Side-chain chemistry at a minibinder interface with a DUF1643 protein

A surface built largely from loops poses an awkward chemical problem, because exposed backbone groups, charges and hydrophobic side chains lie close together, and a binder must compensate for the water it strips from each polar group. The site considered here, on a bacterial DUF1643 domain-containing protein, was of this kind, with a few helical residues among its loops. All structures and outcomes described were model predictions, and experiments might show otherwise.

The target sequence was: MPKAKKATAALGSPAPLPLGPVDPLVRERTRFSPDRTHRFTLFRHWGDVEDYACGISMNPSGATEEDGDQTVDGMCDRARNYWGVGAYYQLNVMSIRGTYSDELGSAQTLSLPENDKWIREIAPKARFVVVSWGRTGHMSGRGTEVEKILREVCDPEKVFCFAKNKDGSPTHPLYISRNAPLIPFFS

The starting minibinder, of 87 residues, was: MNVEPADTVNALLERIADAFRAKGYSLEIEIDPDDDDEDDSNVAVAKLTLRLADGEGELTGTALHELMRDDDGQWRIVESVALADEQ

In silico complex, binder last:
């Protein structure tokens, strides 16, 4: 039998989600394209599942229903331990998983239209939205498109970032401390 | 693309460009550094205009690389995307 005292959650973070069967709500609310090359939403919870923050970053990395990644785990740690919500949705301006490509000849669609549908569905019901797609999200044009969506469906005062780059884009969360305060994005 | 960190933005960009050239691309680099009057920024974005001749035609597109200086002063790629232009 596994020993309980070895699996200590790191540094004040909540315990990781249990290994084994995926929580049914996490499975239901984490949404991929049928071939799983795109991820539209990723859901985590530890409290009230209707009281959530919504993050919007550049594009998905490795996280799935079962697995995390550095960015999602960090955002969940912030959401649980510093923002005090019961759940977290991770969304992105582009839906393609691991959009990094060294070849122009691949038939690669960076974002499916369904991605914007989920932003419109999930962001307005969040307690607040945290945007963090970086300068690449802005330069790609997707950041501007998502800003338009957020202005249409959210109270602008509910949209935050960690910091703004010189071009007005919201900074990528890499190298931001876990307890960094949020600042208004639209103002 | 696996590119080692570098001491300067220009050194990192040379490694990125070399990786694309090794795959047969020609490219033009446009750097969008922090436009402050000081070069203290820990963030830079490179825009590469890519071209690859392919038999009867050519593919064109854009690669964007967001670069950040880590605590050791090394520049790393933290985000990148490449997309062929639609015709």
């Amino acid at each position: 039998m596994p020993k309980a005292k070895k699996a200590t959650a790191a540094l004040g973070s909540p315990a990781p989600l249990p290994l084994g069967p995926v929580d049914p709500l996490v499975r239901e609310r984490t949404r991929f394209s049928p071939d799983r090359t795109h991820r539209f939403t990723l859901f985590r919870h530890w409290g009230d599942v209707e009281d959530y923050a919504c993050g919007i970053s550049m594009n998905p990395s490795g996280a799935t229903e079962e697995d995390g990644d550095q960015t999602v785990d960090g955002m969940c740690d912030r959401a649980r331990n510093y923002w005090g919500v019961g759940a977290y949705y991770q969304l992105n301006v582009m839906s393609i998983r691991g959009t990094y490509s060294d070849e122009l000849g691949s038939a690669q669609t960076l974002s499916l239209p369904e991605n914007d549908k989920w932003i419109r569905e999930i962001a307005p019901k969040a307690r607040f939205v945290v945007v963090s797609w970086g300068r690449t999200g802005h330069m790609s044009g997707r950041g501007t498109e998502v800003e338009k969506i957020l202005r249409e469906v959210c109270d602008p005062e509910k949209v935050f970032c960690f910091a703004k780059n010189k071009d007005g884009s919201p900074t990528h969360p890499l190298y931001i401390s876990r307890n960094a305060p949020l600042i208004p994005f639209f103002s | 693309m696996n590119v080692e960190p570098a001491d300067t933005v220009n050194a990192l960009l040379e490694r990125i460009a070399d990786a694309f050239r090794a795959k047969g691309y020609s490219l033009e680099i446009e750097i969008d550094p922090d436009d402050d009057d000081e070069d203290d920024s820990n963030v830079a974005v490179a825009k590469l205009t890519l071209r690859l001749a392919d038999g009867e035609g050519e593919l064109t597109g854009t690669a964007l690389h967001e670069l950040m200086r880590d605590d050791d002063g090394q520049w790393r790629i933290v985000e990148s995307v490449a997309l062929a232009d639609e015709q």

Each round applied one or more edits to the best design so far, termed the incumbent. Edited positions always belong to the binder.

Round 1 made E66R in the third strand, where the glutamate lay against target G134 and R135 and hydrogen-bonded to the backbone of R135 and T136. Taken on its own, the edit appeared to disfavor predicted binding strongly, and it was discarded. The variant could not be placed on the target with confidence. A long, positive side chain was plausibly ill suited to the neighborhood of target R135.

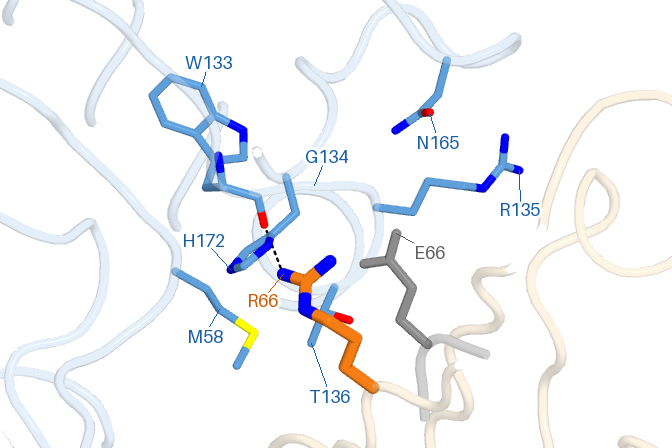
E66R near target G134, R135 and T136, with the old side chain in gray, the new one in orange and target residues in blue. Dashes in these pictures mark polar contacts in a single prediction; some don't hold up in repeat predictions, and the text doesn't count them.

Round 2 combined F20I+K47R+D70E. In the binder's helix, F20 touched target D102; K47, in the second strand, had no steady partner; and D70, in the third, met target Y175. Applied to this binder, the set was predicted to be highly detrimental to binding and was dropped. No reliable arrangement of the complex emerged, so the loss could not be traced to any one edit.

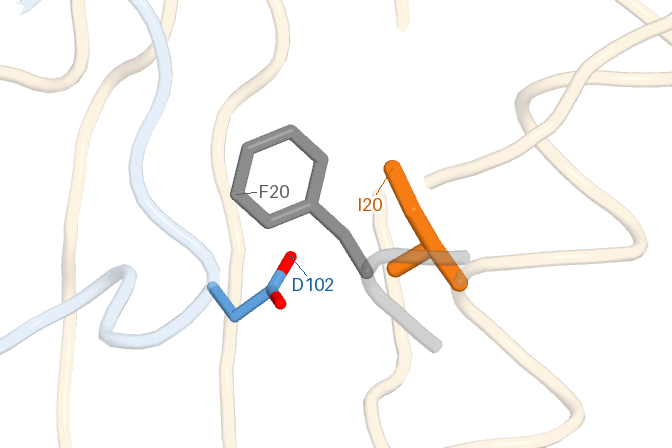
F20I beside target D102.

Round 3 introduced S80Y at a fourth-strand serine that rested on target Y100. Judged against the incumbent, it conferred essentially no change in predicted binding, and serine stayed. The tyrosine also rested on Y100, while binder H65 and I77 gained contacts with that residue and V81 reached target M94. These additional contacts apparently brought no net benefit.

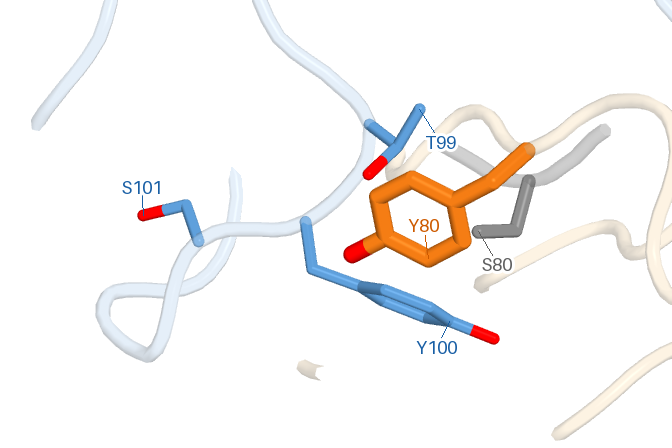
S80Y with target T99, Y100 and S101.

Round 4 made D40V in an acidic binder loop, at an aspartate with no persistent target contact. Where this edit was made, predicted affinity climbed sharply, and the variant became the incumbent. The valine had no steady partner either, so local contacts did not explain the gain. Elsewhere, binder K23 and D32 formed salt bridges with target E103 and K166, respectively, and the backbone of binder P33 hydrogen-bonded to K166. Removing one of several crowded negative charges may have let the loop settle differently.

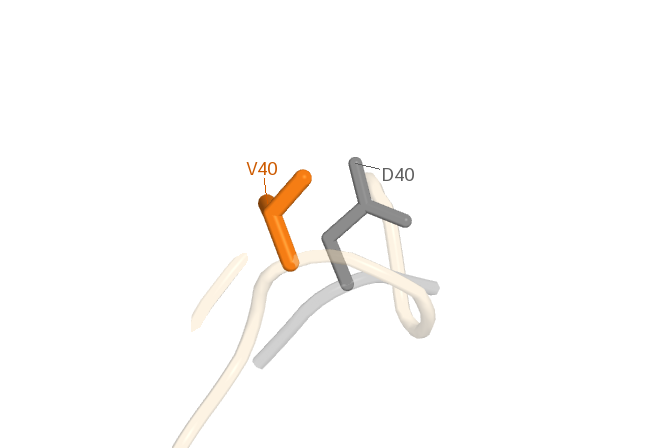
D40V, with no target residue near enough to be drawn.

Round 5 tested D32Q+V45Y+E79F. Loop residue D32 paired with target R135 and K166, second-strand V45 lay on target R135 and M139, and fourth-strand E79 touched target M58 and T136 while hydrogen-bonding to H172. If the binder underwent these edits, its complex was expected to form far less readily, so the incumbent stood. Q32 only grazed R135, Y45 lost M139, and F79 lay against M58, H172 and L174 without the hydrogen bond. Lost charge pairing and added aromatic bulk were both possible causes.

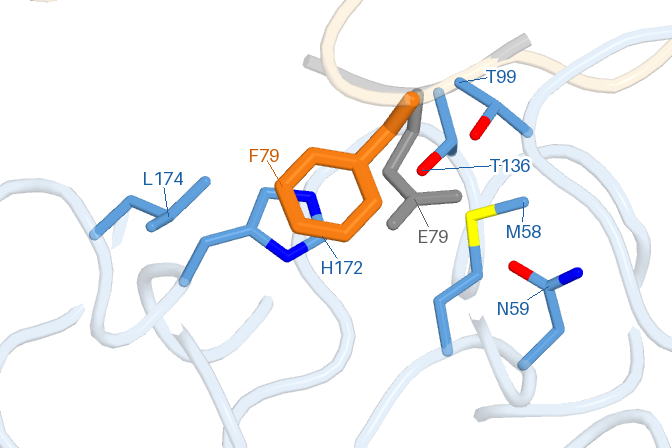
E79F among target M58, T136, H172 and L174.

Round 6 made E79H alone, replacing the same glutamate between target M58, T136 and H172. Taken on its own, the edit appeared to disfavor binding in the model and was not kept. Histidine retained all three neighbors and the hydrogen bond to H172, and binder M68 gained contact with target L174. The contacts therefore offered no clear explanation, although a rigid ring might fit this space poorly.

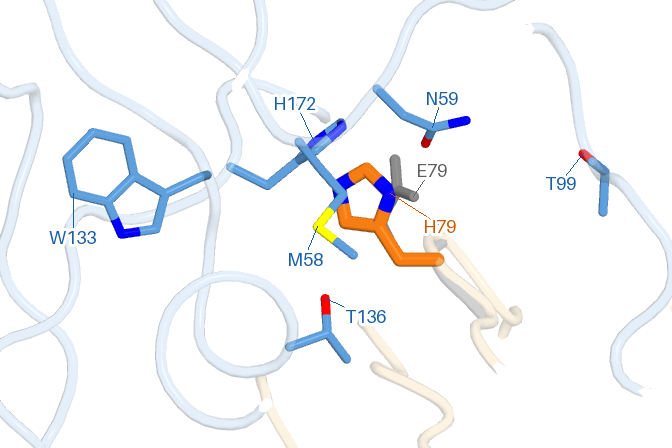
E79H among target M58, T136 and H172.

Round 7 paired L64Y+E66N in the third strand. L64 lay against target T136 and M139, while E66 hydrogen-bonded to target R135 and T136. Applied to the incumbent, the pair was predicted to be severely detrimental and was rejected. Y64 kept the leucine's partners, but N66 scarcely reached T136, and the links from binder D32 and P33 to target K166 disappeared. Either the larger ring or a short polar group left without partners could have been responsible.

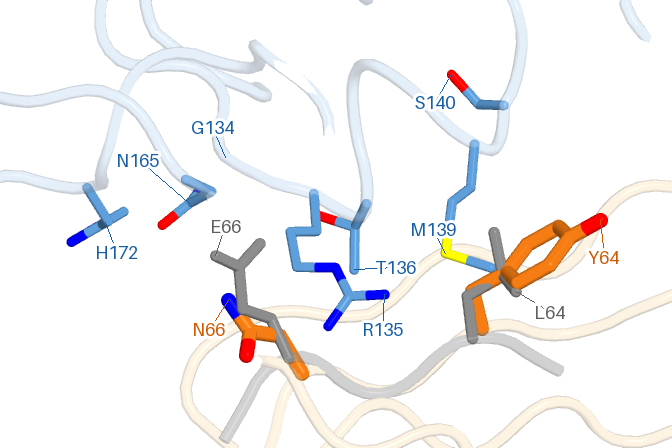
L64Y+E66N near target R135, T136, M139 and S140.

Round 8 brought together F20Y+N42V+E79S. F20 touched target D102, second-strand N42 had no lasting contact, and E79 still sat among target M58, T136 and H172. Judged against the incumbent, the set conferred improved predicted binding, and all three edits were carried forward. Y20 hydrogen-bonded to the D102 backbone, V42 brushed target R135, and S79 hydrogen-bonded to T136 while remaining against M58. The acidic loop also exchanged partners, with binder D35 now paired with R135. A small hydroxyl group may have suited position 79, but no edit could be credited separately.

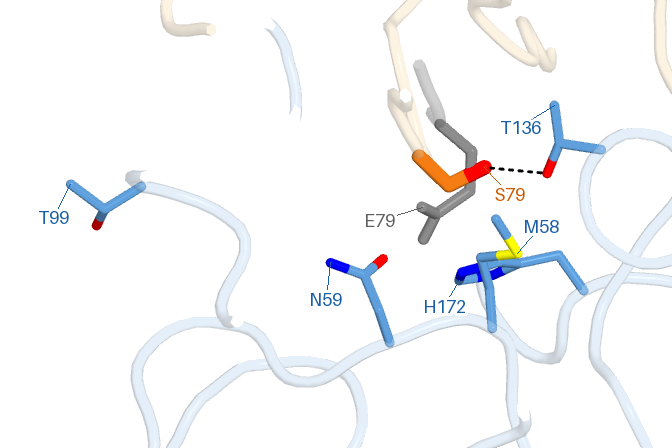
E79S among target M58, T136 and H172.

Round 9 applied T60D+E66L+S80H. Third-strand T60 lightly touched target L104, E66 held its hydrogen bonds to target R135 and T136, and the S80 backbone bonded to target S101. Where these edits were made, computed affinity fell steeply, and none was retained. D60 remained peripheral, L66 lay against target H172, and H80 added hydrogen bonds to target G98 and S101. However, binder M1 and Y20 lost their bonds to target D102, and K23 lost its salt bridge to target E103, suggesting that this side of the interface had been disturbed.

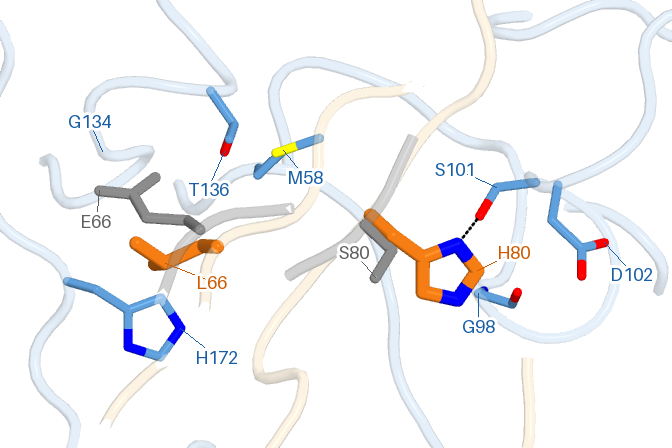
E66L+S80H with target G98, S101, D102, T136 and H172.

Round 10 examined E66L alone, again removing the carboxylate held against target R135 and T136. If the binder underwent only this edit, its complex was predicted to form about as readily, and the incumbent kept its glutamate. Leucine settled against target H172, while binder V43 gained contact with T136. Nonpolar packing may have offset the missing hydrogen bonds, which were evidently dispensable here. The preceding loss thus seemed to require T60D, S80H or some interplay among the edits.

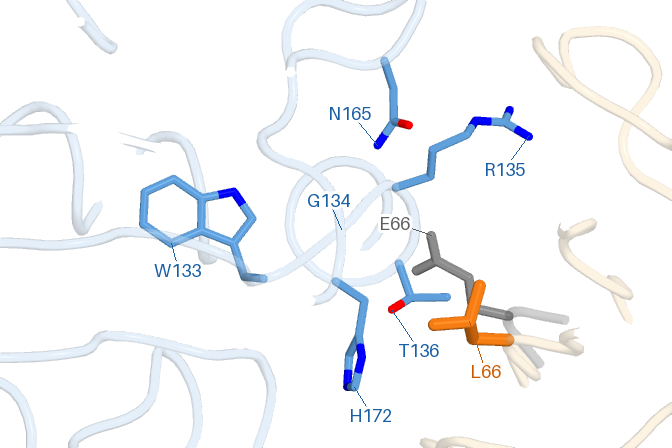
E66L near target G134, R135, T136 and H172.

Round 11 made S41Q+V43Q+E66Q. Loop residue S41 skimmed target R135 and N165, second-strand V43 lay on target R135 and M139, and E66 bonded to the backbone of R135 and T136. Taken together, the edits appeared to disfavor modelled binding strongly and were set aside. Q41 hydrogen-bonded to N165 and Q43 to T136, but Q66 made only glancing contact. The new bonds may not have repaid the cost of drawing polar amides out of water, though the individual effects were unresolved.

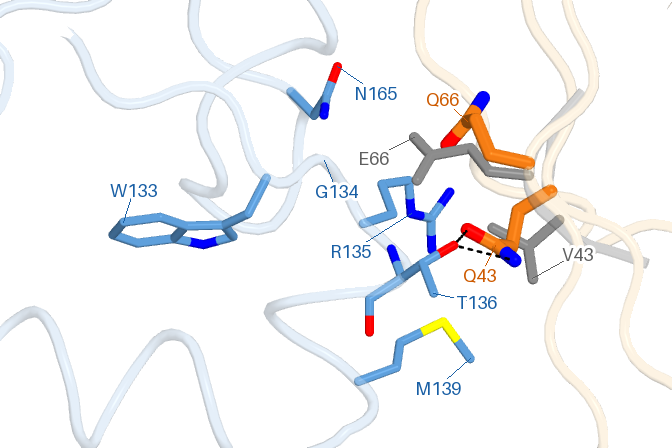
V43Q+E66Q near target R135, T136, M139 and N165.

Round 12 combined D35N+A84L. D35, in the acidic loop, formed a salt bridge with target R135, and fourth-strand A84 just reached target L104 and A107. Applied to this binder, the pair was predicted to be beneficial and entered the incumbent. N35 held R135 through a hydrogen bond, L84 packed against L104, and binder V43 and L64 both gained contact with target T136. Reduced loop charge and fuller hydrophobic contact were each plausible explanations on this evidence.

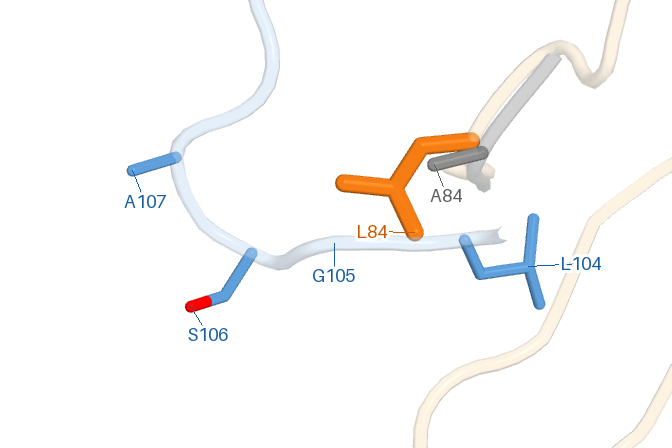
A84L beside target L104, G105, S106 and A107.

Round 13 tested L59F+E66D+L83F. Third-strand L59 rested on target L104 and G105, E66 engaged target G134 through T136, and fourth-strand L83 touched target S140. Judged against the incumbent, the set conferred greatly diminished predicted binding and was dropped. F59 hardly met L104, D66 touched T136 without hydrogen bonds, and F83 lay on target L110 instead. Aspartate may have been too short to satisfy its charge at the target backbone, but either ring could also have contributed.

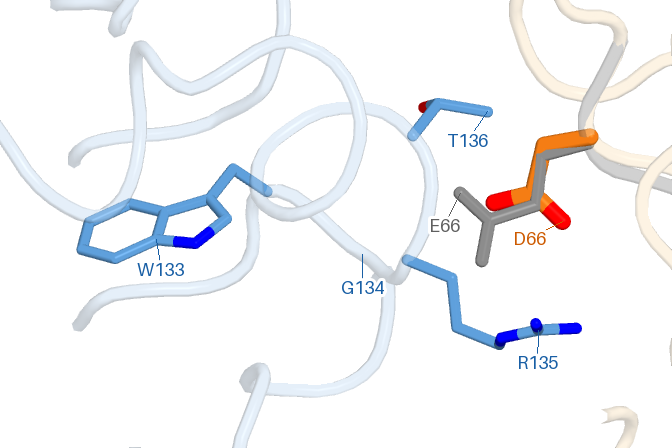
E66D near target W133, G134, R135 and T136.

Round 14 made Y20N in the helix, where the tyrosine hydrogen-bonded to the backbone of target D102. Where this edit was made, predicted affinity was roughly preserved, and tyrosine remained in the incumbent. Asparagine found no regular partner, and binder K23 and Y25 ceased to pack against target E103. The tyrosine's bond therefore seemed to contribute little in this background.

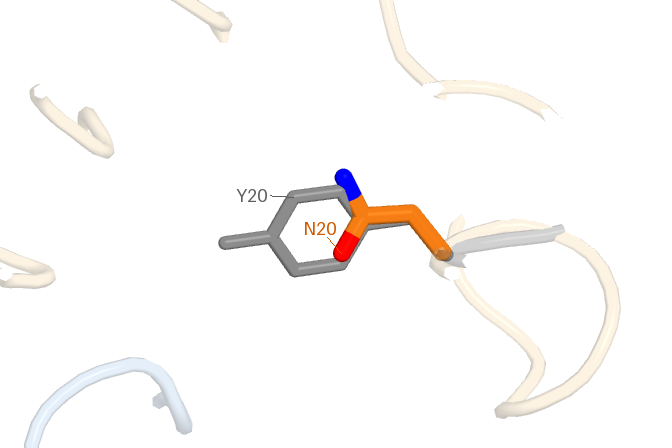
Y20N, with the old binder laid onto the new pose and no target residue close enough to be drawn.

Round 15 introduced D36E+L64D+V78L. Loop residue D36 paired with target K166, L64 covered target T136 and M139, and fourth-strand V78 lay against target H172 and L174, its backbone bonded to H172. If the binder underwent these edits, the complex was expected to form much less readily, and they were rejected. E36 lost its partner, D64 kept only marginal contact, and L78 retained its packing without the backbone bond. Placing a charge beside the nonpolar M139 was a likely cost, although it was not isolated.

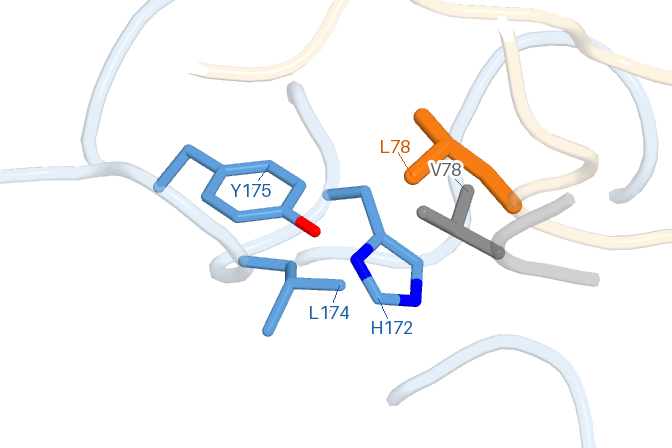
V78L beside target H172, L174 and Y175.

Round 16 made L84A, restoring alanine where leucine lay against target L104. Taken on its own, the edit appeared neutral for predicted binding, and leucine was retained. Alanine only skirted L104, and binder V43 lost contact with target T136. Since the extra packing proved dispensable, the gain in round 12 probably owed more to D35N.

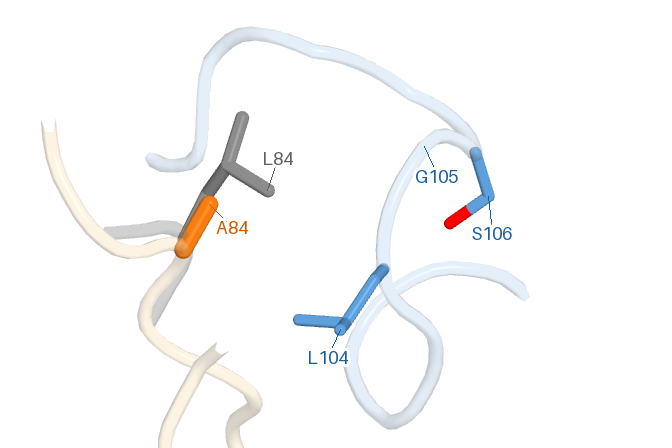
L84A beside target L104, G105 and S106.

Round 17 made Y25H at a loop tyrosine that packed against target E103 and L104, hydrogen-bonding to the former and to the backbone of the latter. Applied to this binder, the edit was predicted to be approximately neutral, leaving the incumbent unchanged. Histidine kept only the packing against L104, which suggested that the tyrosine's hydrogen bonds offered little advantage over bonds to water.

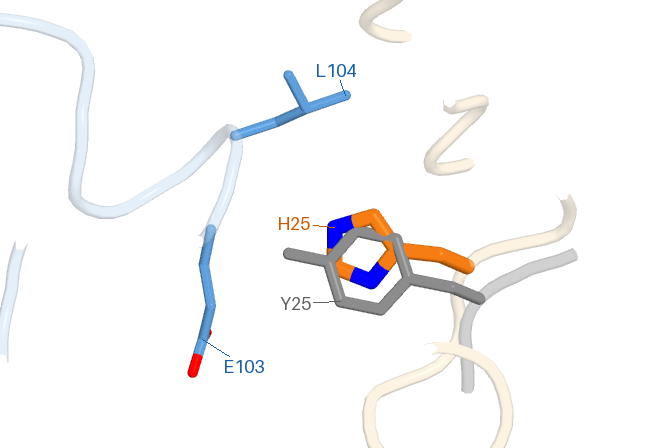
Y25H beside target E103 and L104.

The best design overall was that of round 12, which carried F20Y+D35N+D40V+N42V+E79S+A84L. It was predicted to bind far better than the starting design, and its interface was modelled with confidence.

Its sequence was: MNVEPADTVNALLERIADAYRAKGYSLEIEIDPDNDDEDVSVVAVAKLTLRLADGEGELTGTALHELMRDDDGQWRIVSSVALLDEQ

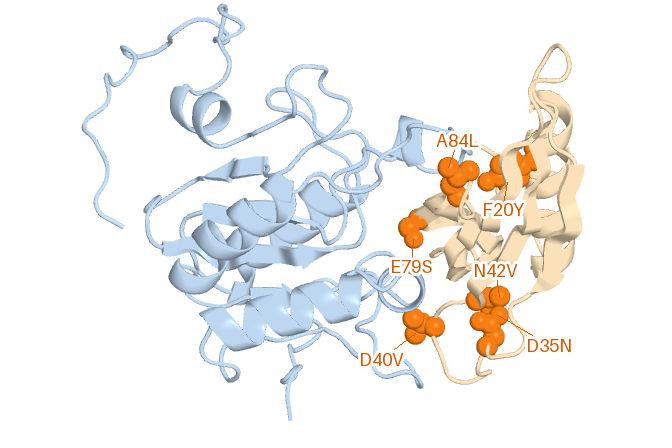
The whole final complex, with the target in pale blue, the binder in pale orange and side chains that differ from the start as orange spheres.

The predictions favored an interface carried mainly by the binder's third and fourth strands. The backbones of V78, S80 and A82 bonded to target H172 or S101, while aliphatic side chains covered nonpolar patches: V43 and L64 on target M139, L59 on L104, V78 on L174, and V81 on M58, M94 and L110. At binder position 66, they favored a glutamate reaching the backbone of target R135 and T136, or about equally a leucine against H172. Serine at 79 belonged to a favored combination, as did neutral asparagine at 35, and valine in place of aspartate at 40 gave the clearest single gain, with binder D32 and D36 left to pair with target R135 and K166. Positions 20, 25, 80 and 84 each tolerated the single substitution tried. The predictions argued against arginine at 66 and histidine at 79 and, less certainly because other edits accompanied them, against aspartate or amides at 66, phenylalanine at 79, and aspartate or tyrosine at 64.